The target is the TrpR-like protein YerC/YecD from Bacillota.

Target sequence: MKELLANRETRQLLEAVLQLHSIDEAAAFFADIGTVAELKSLAQRLEVARLLKSNATYAQIEALTGASTATISRVKRFLQYGAGGYELILPRLPE

Starting minibinder sequence: SYSFEYFDDLFDENITDPEDKAEALDLLDQAADYEDEGDEEATQAVFEQIRALIERVKAEAAQ

Modelled complex:
Amino acid sequence: MKELLANRETRQLLEAVLQLHSIDEAAAFFADIGTVAELKSLAQRLEVARLLKSNATYAQIEALTGASTATISRVKRFLQYGAGGYELILPRLPE
Amino acid sequence: SYSFEYFDDLFDENITDPEDKAEALDLLDQAADYEDEGDEEATQAVFEQIRALIERVKAEAAQ
């Protein structure tokens, strides 16, 4: 965590994210900076995390998201032992 | 054969010591990398190492 914030370019990216104030602004920024594949991968991991917190099985998550069991395992690892980012953001999202 | 879900469950059930936890998490990460590369033989070889780790942890807990 602290090493990420020490990198100036990484810090600038995070500061840019903090300046987004609507879904339309976020869509414009991420559409410019990311590829379709990158955005789909990030969106998939977030949905996997949400389903894991709802006690979905790996089979259900694969069917709903297309994520591999390796991806599901990695997301579960970060939910349990990561930086707390999933736990922080998921309850703040609209249903 | 072995799956990520099987070992994720065994990890949750059996591994509490921080050093064993770090070893198991590293092995799971290696297995995930091999699976993403499509190297099924390497994936299964790492799963065998995880199985051996869990058996060692269980044996130590039974003392």

The structures and binding effects described here are all computed, and only experiments could confirm them.

The first mutant puts F4P and E5R into helix 1 of the binder and is predicted to bind worse than the starting design, which remains the parent. Neither version docks reliably, so there are no contacts to compare. Proline can disturb a helix and E5R reverses a charge, so either could be responsible.

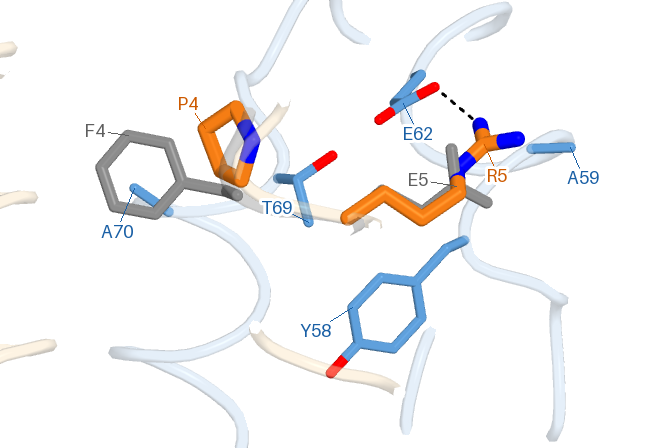
F4P and E5R near target Y58, E62 and T69, with the old binder overlaid on the new pose, old side chains in gray, new ones in orange and target residues in blue. Each close-up shows one of several predicted models, with close polar atoms joined by dashes; only those that persist from model to model count as bonds in the text.

Pairing E5K in helix 1 with D33S in helix 2 is also predicted to diminish binding. The binder gives up two acids and gains a base, but its placement is still too uncertain to tie the loss to any contact.

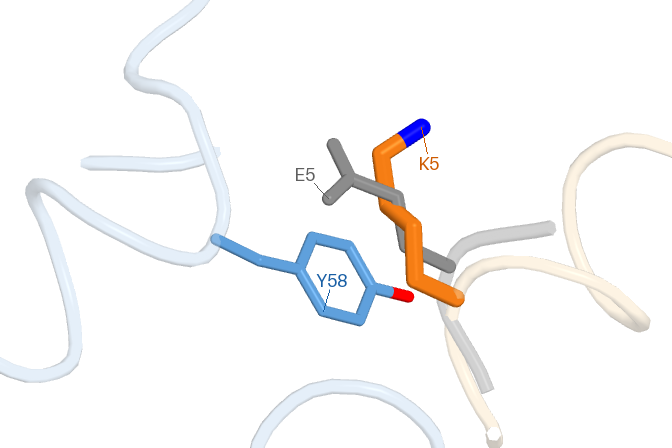
E5K beside target Y58.

D12W on its own is predicted to bind worse. A small acid on helix 1 becomes a bulky aromatic, which does nothing to settle the binder into a definite orientation.

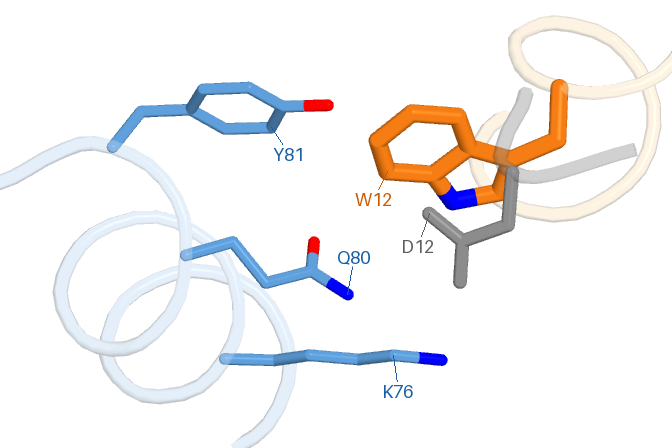
D12W with target K76, Q80 and Y81.

The next mutant combines D12R with D36E in helix 2, and predicted binding again falls. Reversing a charge is more drastic than lengthening an acid by one carbon, but without a dependable model of the complex neither can be blamed.

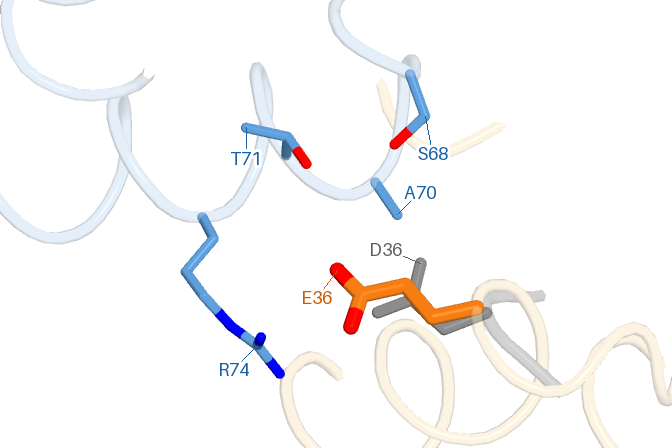
D36E among target S68, A70, T71 and R74.

A22K, in helix 2, leaves predicted binding about the same and is not kept. The lysine finds no lasting partner on the target, which fits the neutral result.

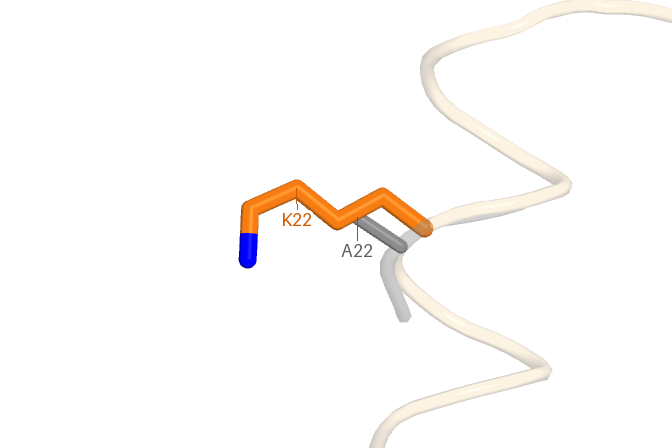
A22K, with no target residue near enough to draw.

Together, D29S and D33T in helix 2 make little difference to predicted binding. Binder T33 hydrogen-bonds to target R74, and S29 grazes the same arginine. These small hydroxyl side chains reach the target without bringing a net gain, so the parent stays as it is.

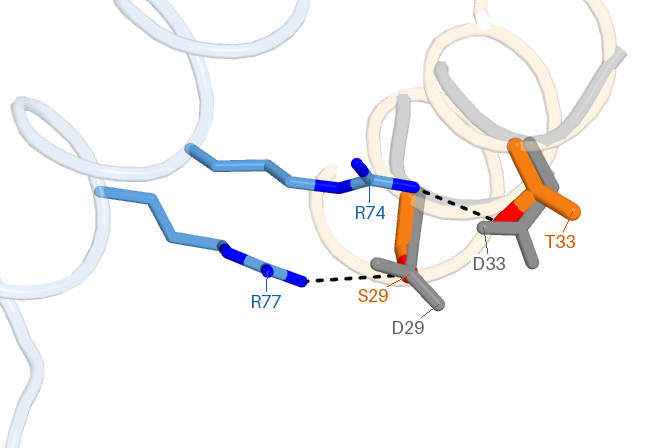
D29S and D33T with target R74 and R77.

With D12W and D33W, the binder is predicted to bind worse. Once more there is no trustworthy docked arrangement to interpret, though the result agrees with that of D12W alone.

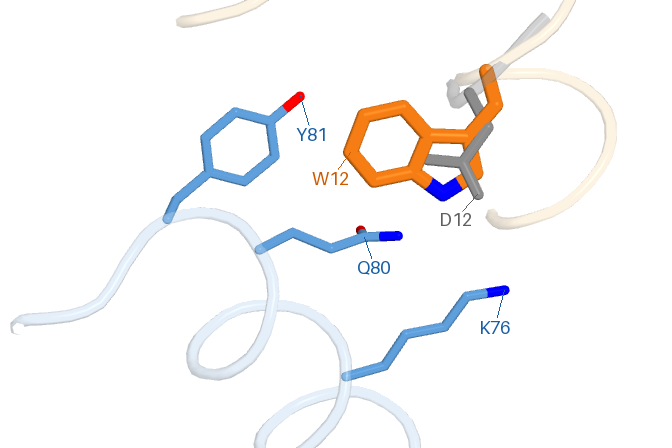
The D12W substitution of this pair, near target K76, Q80 and Y81.

D8W and F11L, both in helix 1, are predicted to boost binding greatly, and this mutant becomes the parent. Where the starting design has no defined binding mode, binder W8 now lies against target K76, R77, Q80 and Y81 and hydrogen-bonds to Q80. An indole suits such a patch: its broad face can rest on a tyrosine or on the long carbon stems of lysine and arginine, while its NH donates a hydrogen bond. Binder L11 makes no consistent contact with the target. That makes W8 the likelier contributor, but L11 could matter through the binder's own packing, and the two are not tested separately.

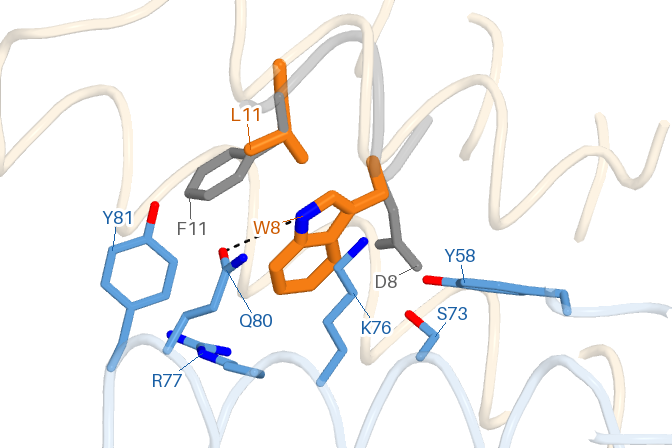
D8W and F11L with target Y58, S73, K76, R77, Q80 and Y81.

On this parent, L25M plus E35Y in helix 2 is predicted to bind much worse. Binder L25 had rested against target R77 and Y81, with a backbone hydrogen bond to R77, while E35 had no regular partner. The mutant no longer docks convincingly, and the contacts do not reveal which substitution causes that.

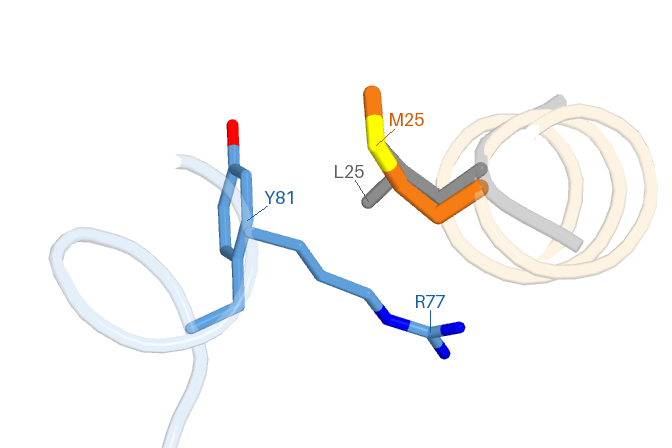
L25M next to target R77 and Y81.

Y2R with K21Q is predicted to diminish binding sharply. Y2, in the binder's N-terminal loop, had nestled against target Y58, A59, E62 and T69 and hydrogen-bonded to E62. Arginine keeps none of this, despite the nearby acid. Binder position 21 only brushes target Y81 either way, and W8 trades its packing on target Q80 for packing and a hydrogen bond with S73. Losing the tyrosine looks like the main cost.

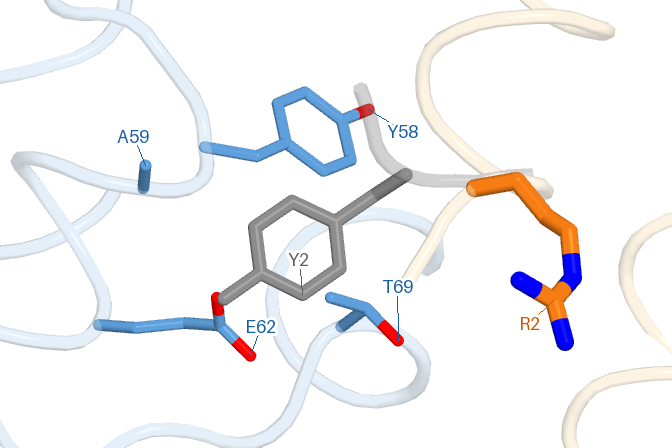
Y2R with target Y58, A59, E62 and T69.

A mutant carrying D29G and D36Q is likewise predicted to bind far worse. In the parent, these helix 2 acids form salt bridges, D29 with target R77 and D36 with target R74. Neither replacement is charged, and glycine also tends to loosen a helix, which may be why the binder loses its defined placement.

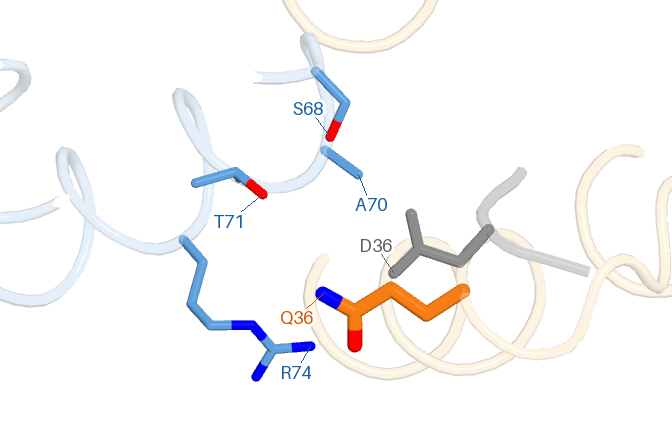
D36Q near target S68, A70, T71 and R74.

Combining A22K with L25M is predicted to boost binding, and both are carried forward. Binder K22 skims target R77 just as the alanine did. M25 retains leucine's contacts with target R77 and Y81, including the backbone hydrogen bond to R77. The visible changes are on helix 1, where D12 gains a salt bridge to target K76, and W8 gives up packing on Q80 to pack and hydrogen-bond with S73.

Flexible methionine may let the helices seat a little differently, although neither substitution is isolated on this parent. The same W8 shift occurred with Y2R and K21Q, so it is no guarantee of a gain. Since methionine is tolerated here, E35Y becomes the stronger suspect in the earlier L25M pair.

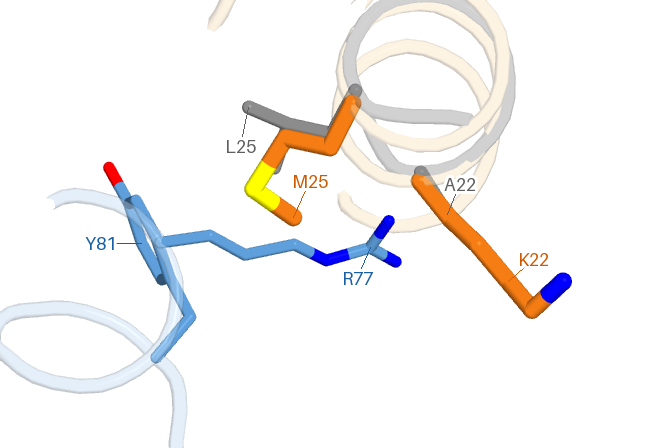
A22K and L25M with target R77 and Y81.

A24F in helix 2 and A42G in helix 3 give a mutant that is predicted to bind worse. Neither position engages the target before or after, so contacts do not explain it. A bulky ring or a helical glycine might upset the binder's own fold.

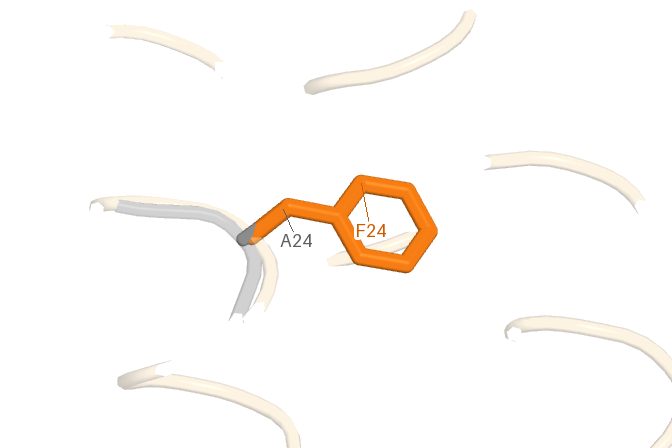
A24F, with no target residue in drawing range.

K21Q alone is predicted to bind better and joins the parent. Binder K21 had both packed against target Y81 and hydrogen-bonded to it. Glutamine keeps only the packing, while binder D12 picks up a hydrogen bond to target Q80. Removing a positive charge near this basic stretch of the target plausibly helps. The result also points to Y2R as the harmful half of the earlier pair, although the parent has changed since.

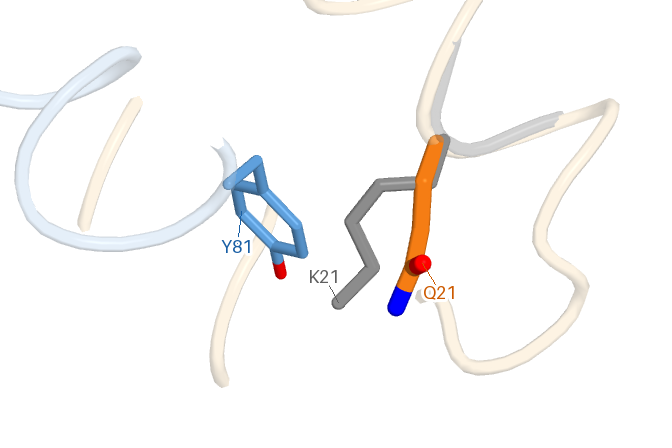
K21Q beside target Y81.

D33E leaves predicted binding essentially unchanged, so the parent keeps its aspartate. Both acids form a salt bridge with target R74, suggesting that the flexible arginine accommodates either length.

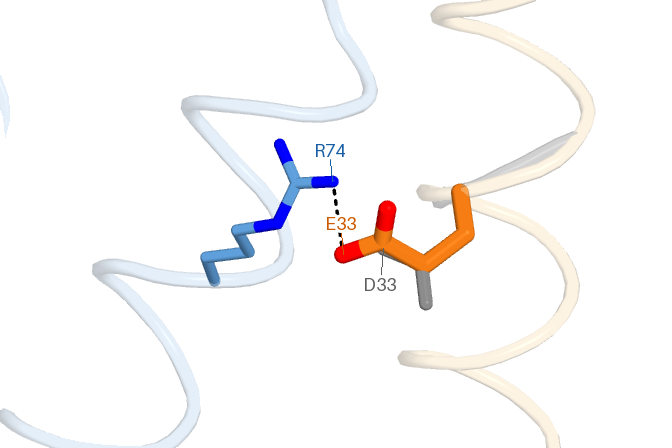
D33E beside target R74.

Introducing E5Q and E35G is predicted to diminish binding. Binder Q5 preserves the glutamate's packing on target Y58 and its hydrogen bond to that residue's backbone, and W8 gains a contact with Y58. G35, however, loses the contact that E35 makes with target A70 in this parent. That loss, a more flexible helix 2 or the removal of two negative charges could each contribute.

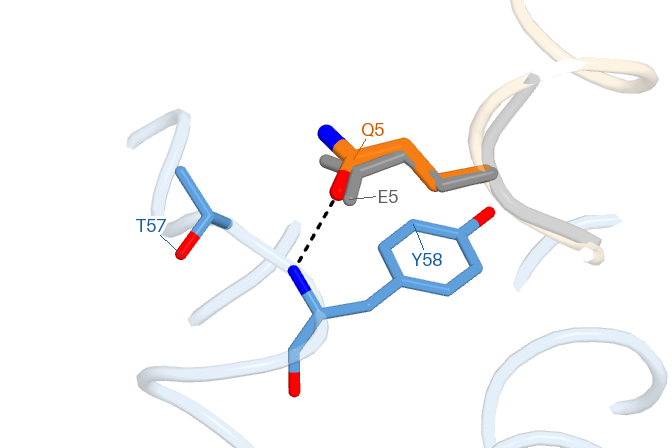
E5Q with target T57 and Y58.

E5K together with M25R is predicted to bind much worse, and the parent is retained. Binder E5 had held on to target Y58, and M25 to R77 and Y81, but the mutant has no reliable position on the target. An arginine at 25 would face target R77, so repulsion is a reasonable guess. E5K also appeared in an earlier unfavorable pair and may share the blame.

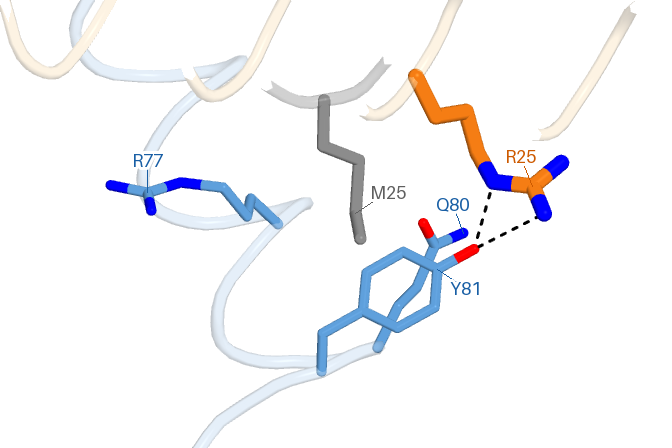
M25R near target R77, Q80 and Y81.

The best design overall carries D8W, F11L, K21Q, A22K and L25M. It is predicted to bind far better than the starting design, through an interface modelled with confidence.

Final sequence: SYSFEYFWDLLDENITDPEDQKEAMDLLDQAADYEDEGDEEATQAVFEQIRALIERVKAEAAQ

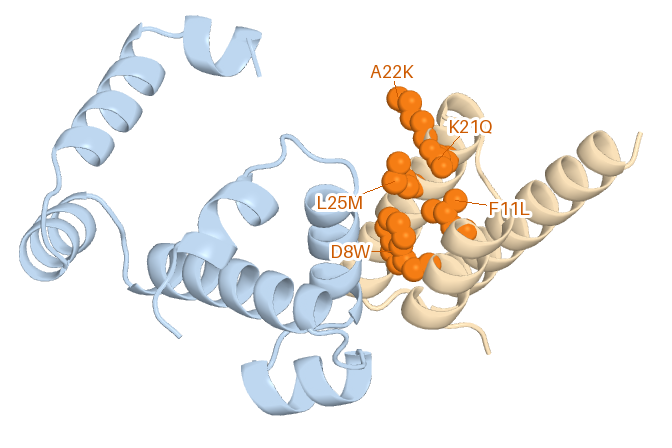
The final complex, with the target in pale blue, the binder in pale orange and side chains that differ from the start as orange spheres.

The predictions favor a binder that meets this basic target surface with a compact nonpolar patch flanked by acids. At the center, a tryptophan at binder position 8 covers target S73, K76, R77 and Y81. A nonpolar side chain at 25, methionine in the best design, lies against R77 and Y81, and neutral glutamine is preferred to lysine at 21, beside Y81. Around these, binder D12 pairs with target K76, D26 and D29 with R77, and D33 and D36 with R74. Glutamate serves about equally well at 33.

Further packing comes from binder F4 on target T69, A70 and S73, from E5 on Y58, and from A32 and E35 on A70. Tyrosine at binder position 2 also seems worth keeping, although it is not among the final design's main contacts.

The predictions argue against positive charges at binder positions 2, 5, 12 and 25, removing the acids at 29 and 36, tyrosine at 35, and proline or glycine in the helices, though all of that evidence comes from paired substitutions. Aromatic bulk appears to need a suitable site: tryptophan at 8 accompanies the large predicted gain, whereas at 12 it is predicted to diminish binding.